User: The target is an interleukin-4-like protein from Scyliorhinus: MSQALKAVILLFILASVKCKFQTALKEVIQDLSEEKISCGDTMIHNVDFRMHKCANVSEVFCKAAKALGNIIHNHNCQQFNVFRMYVQTTAIGQNINCTVNEDEEVDLNTFLRGLRIFSKFVRRNSCKL

The starting minibinder is: MRNFTDDQRRRLAKLARGEMPDDEFLDLIAEILTVEELIGLLDEFRDYPENKRQLREKIRAKQ

This is the structural model for those sequences.
């Protein structure tokens, strides 16, 4: 059986849980706090995580989800925490349409650090969707 | 929200790395998913008749 089918079923398993925004946000922060990602040198489309305003929450998470989806679907990173972050960022950013600048890339470690800082900002400031 | 045991989390990580054999994969999804969810996945196995047969056996065992 192909690994591609197994990955699709894994994403289904992770997406089958309905989470409140605050729960999804806590899981993203926890996944980013616990350990280095083995595919940390993988290049990913850049997202500007320094726009610390609550009005930006949906847009930043939409862009993060698209960037993470790209590396998952191109088989550039196959780690459980990355899959879970993709599902959770998709859930947070799902209600808008966004575009990612495909010409700018950073390494995944830099991307995840920015996402962690932004997610902590969102939690500290009790941002709402 | 679906909670995973520590053993399930370890096995899901193995699956994500592409390190899980088919028999372990089928055992894991049969453990985590409901009968209804598993029945809904059968069509995705149309190109893998032996895996589909084994999945049907696991579904029957859960009922």
């Amino acid at each position: 059986m192909s690994q591609a089918l197994k990955a699709v079923i894994l994403l289904f398993i992770l997406a089958s849980v309905k989470c409140k925004f605050q729960t999804a946000l806590k899981e993203v922060i926890q996944d980013l706090s616990e350990e280095k990602i083995s595919c940390g040198d993988t290049m990913i489309h850049n997202v500007d995580f320094r726009m610390h305003k609550c009005a930006n929450v949906s847009e930043v998470f939409c862009k993060a989800a698209k960037a993470l989806g790209n590396i998952i679907h191109n088989h550039n990173c196959q780690q459980f925490n990355v899959f879970r972050m993709y599902v959770q960022t998709t859930a947070i950013g799902q209600n808008i349409n966004c575009t990612v600048n495909e010409d700018e890339e950073v390494d995944l470690n830099t991307f995840l650090r920015g996402l962690r800082i932004f997610s902590k900002f969102v939690r500290r400031n009790s941002c709402k969707l | 929200m679906r909670n995973f045991t520590d053993d399930q989390r370890r096995r899901l990580a193995k699956l994500a790395r592409g390190e899980m054999p088919d028999d372990e994969f089928l055992d894991l999804i049969a453990e985590i998913l409901t009968v209804e969810e598993l029945i809904g996945l059968l069509d995705e196995f149309r190109d893998y008749p032996e895996n589909k047969r084994q999945l049907r056996e696991k579904i029957r065992a859960k009922q």

How does it sit?

Model: The binder's first helix lies against target L10 and F80, while its second and third cover target M1, K6, I9 and F12. All structures and binding effects here are predictions, not experimental findings.

User: What does R9V/A13Y/A16H do to the binder?

Model: Binder R9 sits near the like-charged target R84, A13 grazes target F80, and A16 touches target Q79 and F80. Computed binding goes up, making this candidate the reference for comparison. V9 and Y13 contact target F80 and F83, while Y13 and H16 hydrogen-bond to the target backbone at Q79 and I72, respectively. Fuller packing and less repulsion probably contribute together.

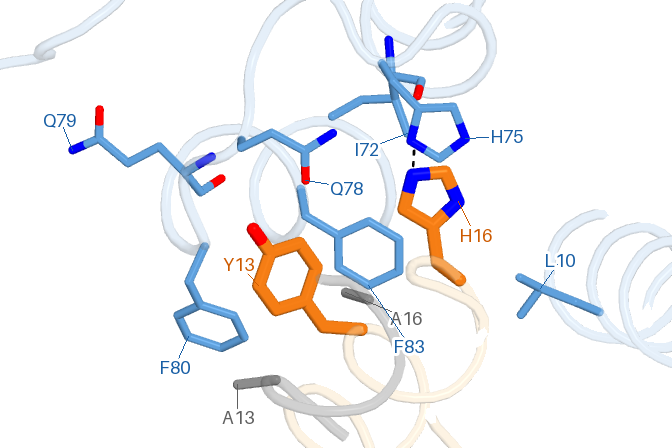
A16H and A13Y near target I72, Q79 and F83, with old side chains gray, new ones orange and target residues blue. Only one of the repeated predictions is pictured each time, with dashes for its possible hydrogen bonds; the discussion ignores those that don't recur across predictions.

User: And N51M?

Model: Binder N51 rests against target M1. The substitution is predicted to be harmless, but is not kept. Methionine makes the same contact, apparently adding little.

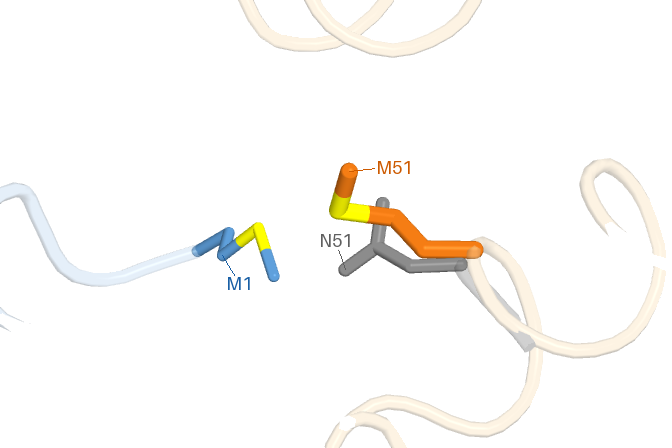
N51M beside target M1.

User: What about M1F/F4I/V9E?

Model: Binder M1 touches target K18, F4 target I13 and V17, and V9 target F80, F83 and R84. Computed binding goes down. E9 forms a salt bridge with target R84, but lost packing, including its own against target F83, may outweigh that.

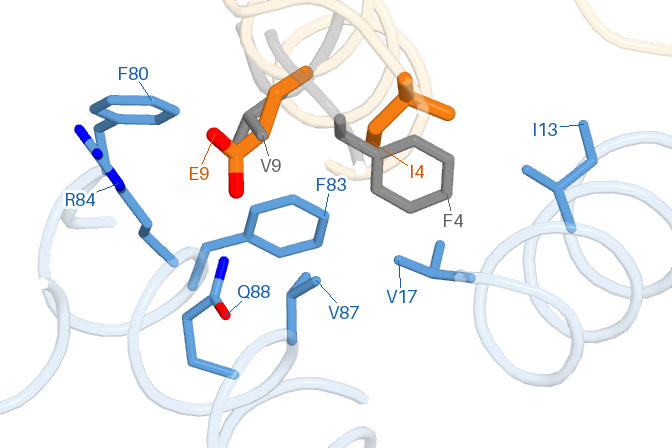
V9E and F4I near target V17, F83 and R84.

User: And V9I/Y13A/H16A/A61E?

Model: Binder V9, Y13 and H16 surround target F83; A61 has no steady contact. The set is computed to be unfavorable. I9 keeps its partners, but the alanines give up hydrogen bonds and packing, the likely cost.

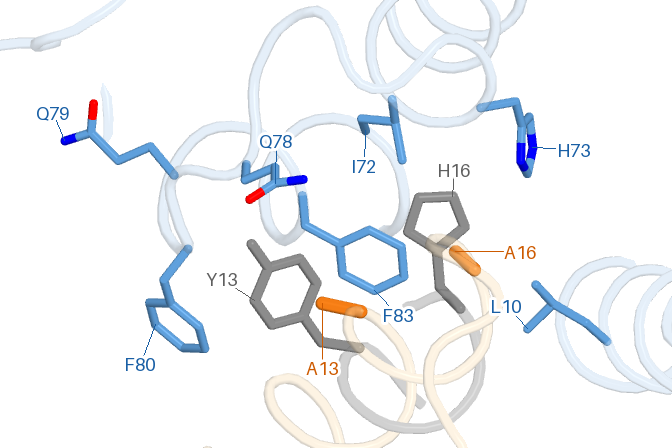
H16A and Y13A near target I72, F80 and F83.

User: What does L41Y do?

Model: Binder L41, in the third helix, touches target I9. The substitution is predicted to stabilize the complex and joins the reference. Y41 reaches both target I9 and F12, suggesting that a ring covers this hydrophobic patch better.

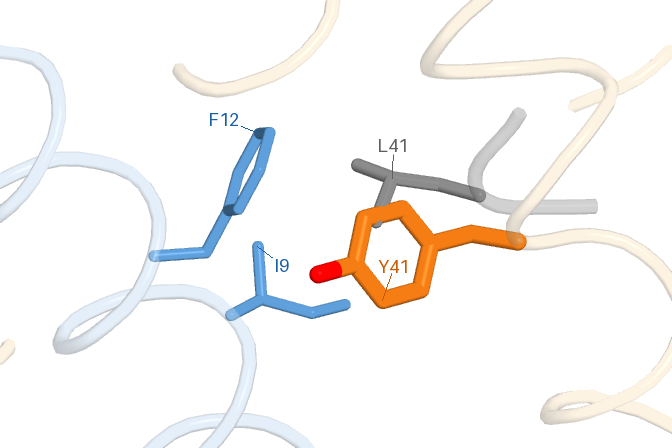
L41Y beside target I9 and F12.

User: And E44D?

Model: Binder E44 only brushes target L5. Computed binding drops sharply. D44 has no steady contact, and binder F45 and Y48 leave target M1. The contacts at position 44 do not explain so large an effect.

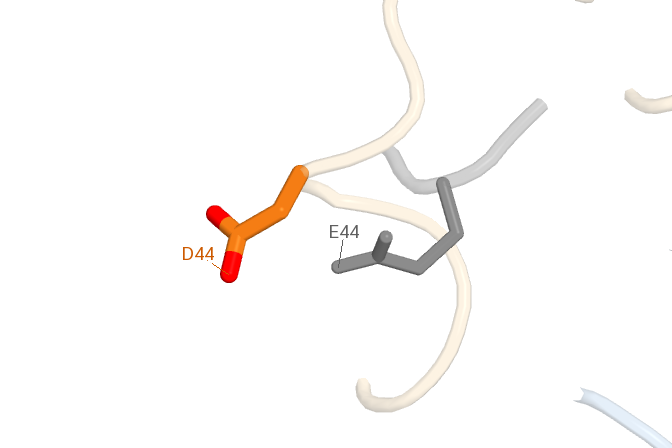
E44D, with the old binder laid onto the new pose.

User: How about H16L/R17N/D22A/L26Y?

Model: Binder H16 bonds to target I72, R17 grazes target Q78, D22 pairs with target K6, and L26 touches target M1. The candidate is predicted to be very harmful and cannot be placed reliably. Removing the polar anchors H16 and D22 may be responsible.

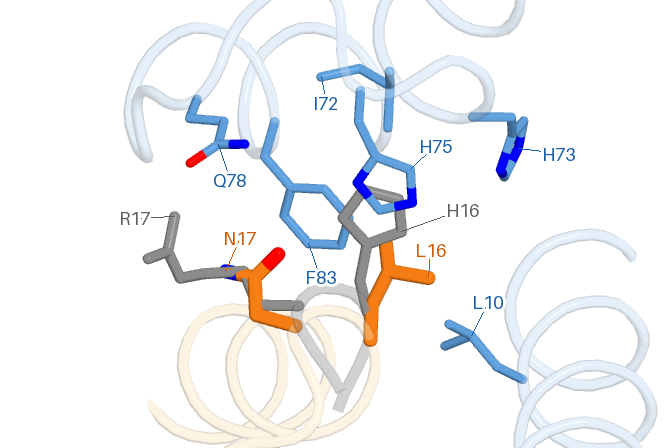
H16L and R17N, laid onto the earlier pose, near target I72 and Q78.

User: And R10K/F25H/L26P?

Model: Binder R10 touches target F80, F25 target M1, K6 and I9, and L26 target M1. These substitutions are predicted to destabilize the complex greatly, leaving the pose uncertain. Proline may disrupt the second helix, and histidine is more polar than phenylalanine.

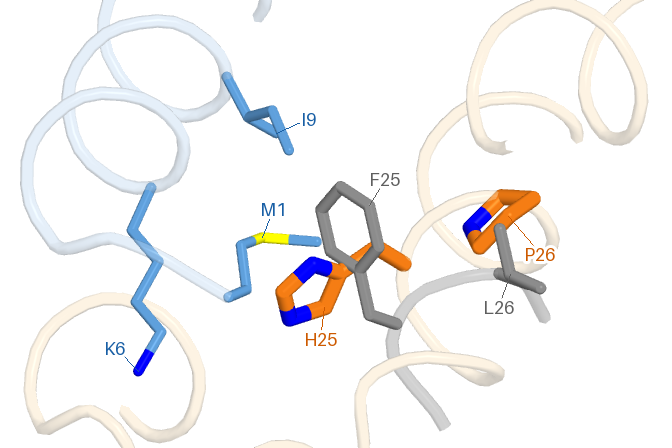
F25H and L26P near target M1, K6 and I9.

User: What about F4L/P21S/L38M/E44D?

Model: Binder F4 touches target I13 and V17, P21 and E44 graze the target, and L38 has no steady partner. Computed binding rises, and all four enter the reference. L4 retains only target V17, so the contacts do not explain the gain. E44D's effect evidently depends on context.

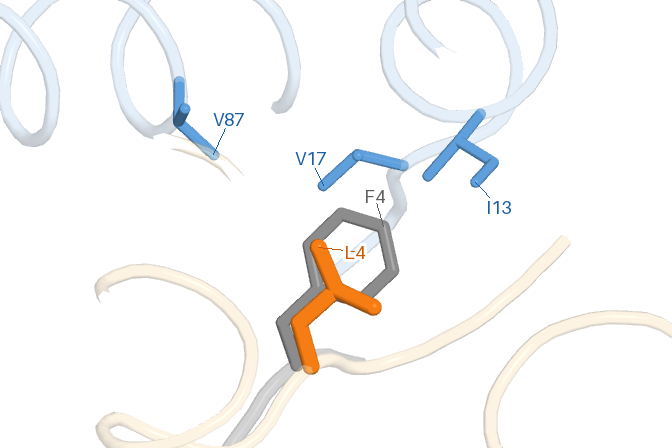
F4L near target I13, V17 and V87.

User: And V9I/L15A/I32T/Y41F?

Model: Binder V9 touches target F80 and F83, L15 target K6 and L10, I32 target I13, and Y41 target I9 and F12. Computed binding hardly moves, so the reference stays. I9 of the binder adds target V87 while A15 loses packing, perhaps an even trade.

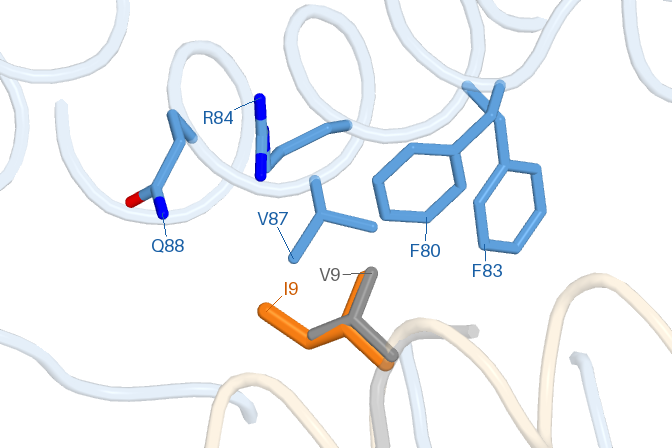
V9I near target F80, F83 and V87.

User: How does R17L/L28F/R46K fare?

Model: Binder R17 skims target Q78; the others lack steady contacts. The trio is predicted to be helpful and is carried forward. L17 settles against target Q78, F28 grazes target I13, and binder L12 gains target L14. Extra packing is a plausible reason, though no substitution is isolated.

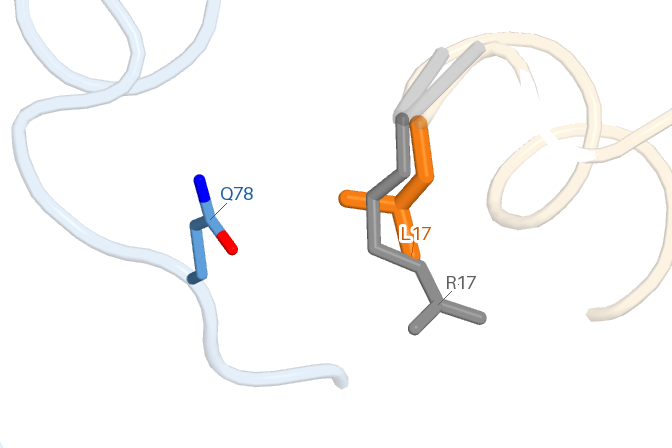
R17L beside target Q78.

User: And R10D/L12I/L33A/N51F?

Model: Binder L12 nestles among target L10, I13, L14 and F83, while R10, L33 and N51 touch target F80, F12 and M1, respectively. Computed binding falls steeply, and no dependable placement emerges. Disturbed packing at the two leucines could contribute.

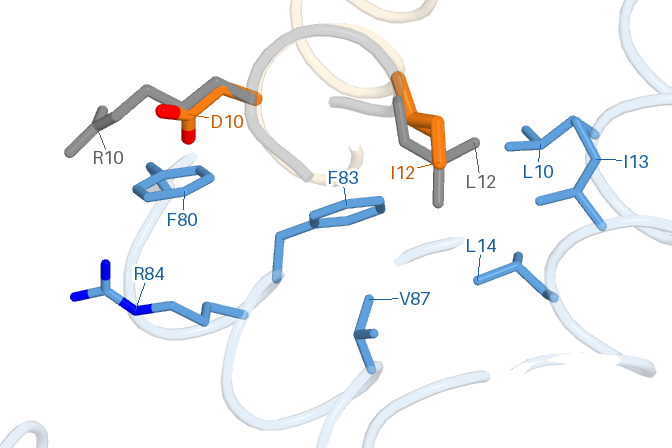
L12I and R10D, laid onto the earlier pose, near target L14, F80 and R84.

User: What about D22E/L33F/N51K?

Model: Binder D22 pairs with target K6, L33 touches target F12, and N51 target M1. The candidate is computed to be highly unfavorable. F33 gains target I9 and I13, but E22 loses the salt bridge and K51 scarcely reaches target M1, probably loosening that end.

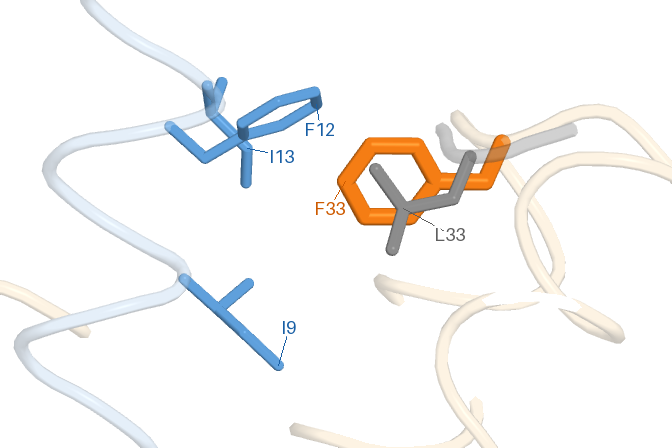
L33F near target I9, F12 and I13.

User: And N3E/Y41D/F45A?

Model: Binder N3 bonds to the backbone of target C19, while Y41 and F45 together cover target M1, L5, I9 and F12. Strong destabilization is predicted. The replacements make glancing contact at most; aspartate and alanine likely cannot cover this hydrophobic face.

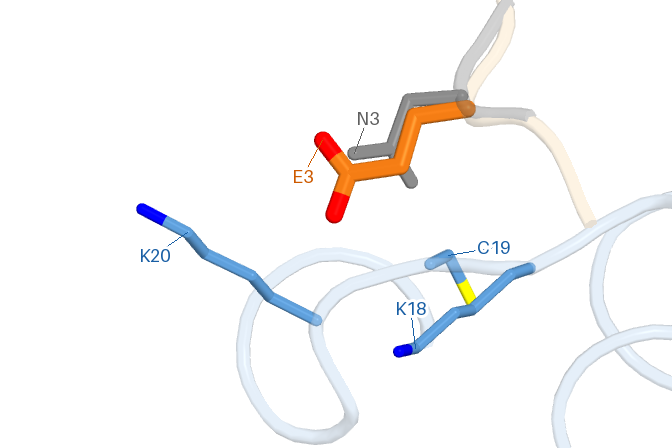
N3E near target K18, C19 and K20.

User: What does F45V do?

Model: Binder F45 lies against target M1, L5 and I9. Computed binding goes down. V45 hardly reaches the target, and binder Y48 loses its hydrogen bonds to target S2. Valine seems too small.

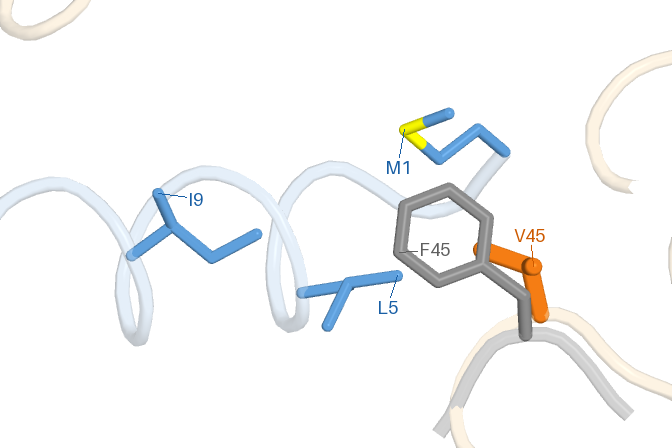
F45V near target M1, L5 and I9.

User: And R10Q/S21E/E37Q/F45I?

Model: Binder R10 touches target F80, S21 brushes target K6, E37 meets target F12, and F45 spans target M1, L5 and I9. The set is predicted to be very harmful. I45 keeps only target M1, and binder R2 releases target S16; both losses may matter.

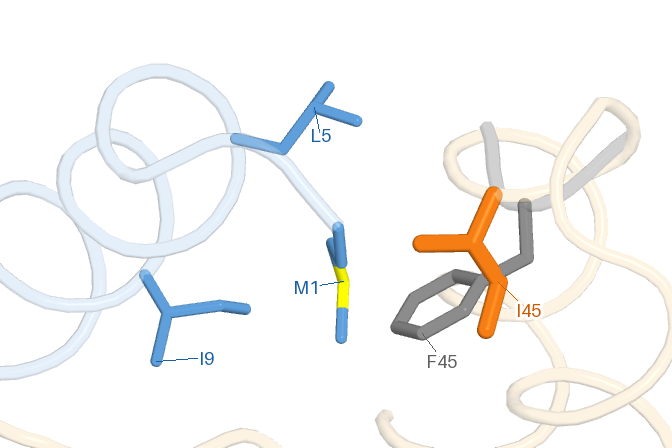
F45I near target M1, L5 and I9.

User: How about N3R/H16A/Y41F?

Model: Binder N3 and H16 bond to the target backbone at C19 and I72, and Y41 covers target I9 and F12. Computed binding plunges. F41 preserves its packing, so the two lost hydrogen bonds and alanine's short reach are likelier causes.

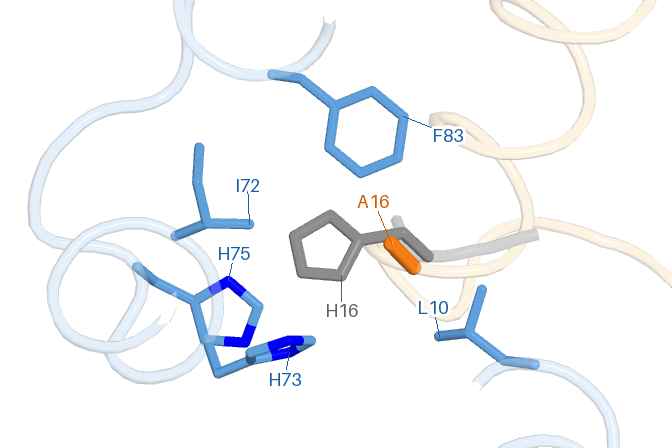
H16A near target I72, H75 and F83.

User: And M1Q?

Model: Binder M1 touches target S16 and K18. The substitution is computed to be neutral and is not adopted. Q1 retains target K18, which may suffice at this end of the chain.

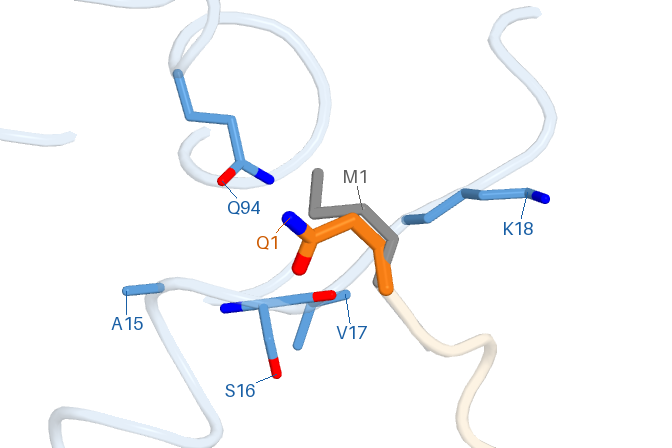
M1Q near target S16 and K18.

User: What about Y13M/D22T/Y41K?

Model: Binder Y13 bonds to target Q79, D22 holds target M1 and K6, and Y41 covers target I9 and F12. The result is computed to be strongly unfavorable. M13 packs without the hydrogen bond, while T22 and K41 make only faint contact, probably weakening several anchors at once.

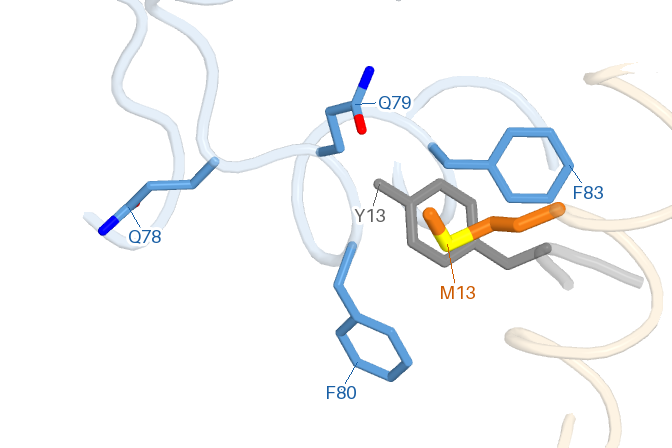
Y13M near target Q79, F80 and F83.

User: Which design comes out best, and what does this target want?

Model: The best carries F4L/R9V/A13Y/A16H/R17L/P21S/L28F/L38M/L41Y/E44D/R46K and is predicted to bind far better than the start, with a confidently modelled interface: MRNLTDDQVRRLYKLHLGEMSDDEFLDFIAEILTVEEMIGYLDDFKDYPENKRQLREKIRAKQ

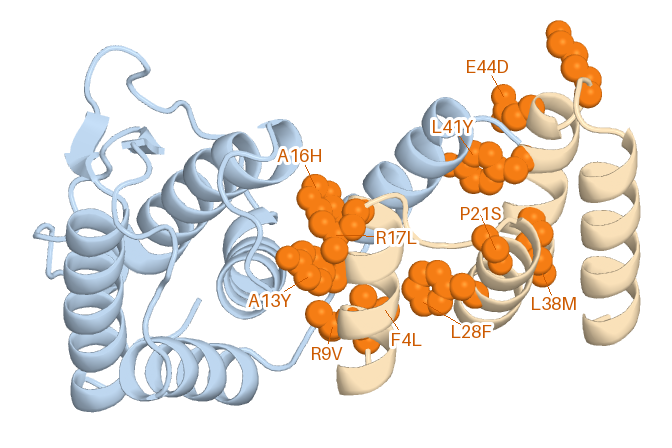
The final complex, with the target pale blue, the binder pale orange and side chains that differ from the start as orange spheres.

The predictions favor covering two hydrophobic patches and securing their edges with polar bonds. Around target F80 and F83, they favor a branched nonpolar residue at binder position 9, leucine at 12, and Y13 and H16, which both pack and hydrogen-bond to the target backbone. Along the target's N-terminal helix, they favor binder F25, an aromatic ring at 41 and phenylalanine at 45, with D22 pairing with target K6 and Y48 bonding to target S2.

They disfavor shrinking binder F45. Candidates that replace H16 or D22, put charge at 9 or 41, or place proline in the second helix also fare worse, though that evidence comes from combined substitutions.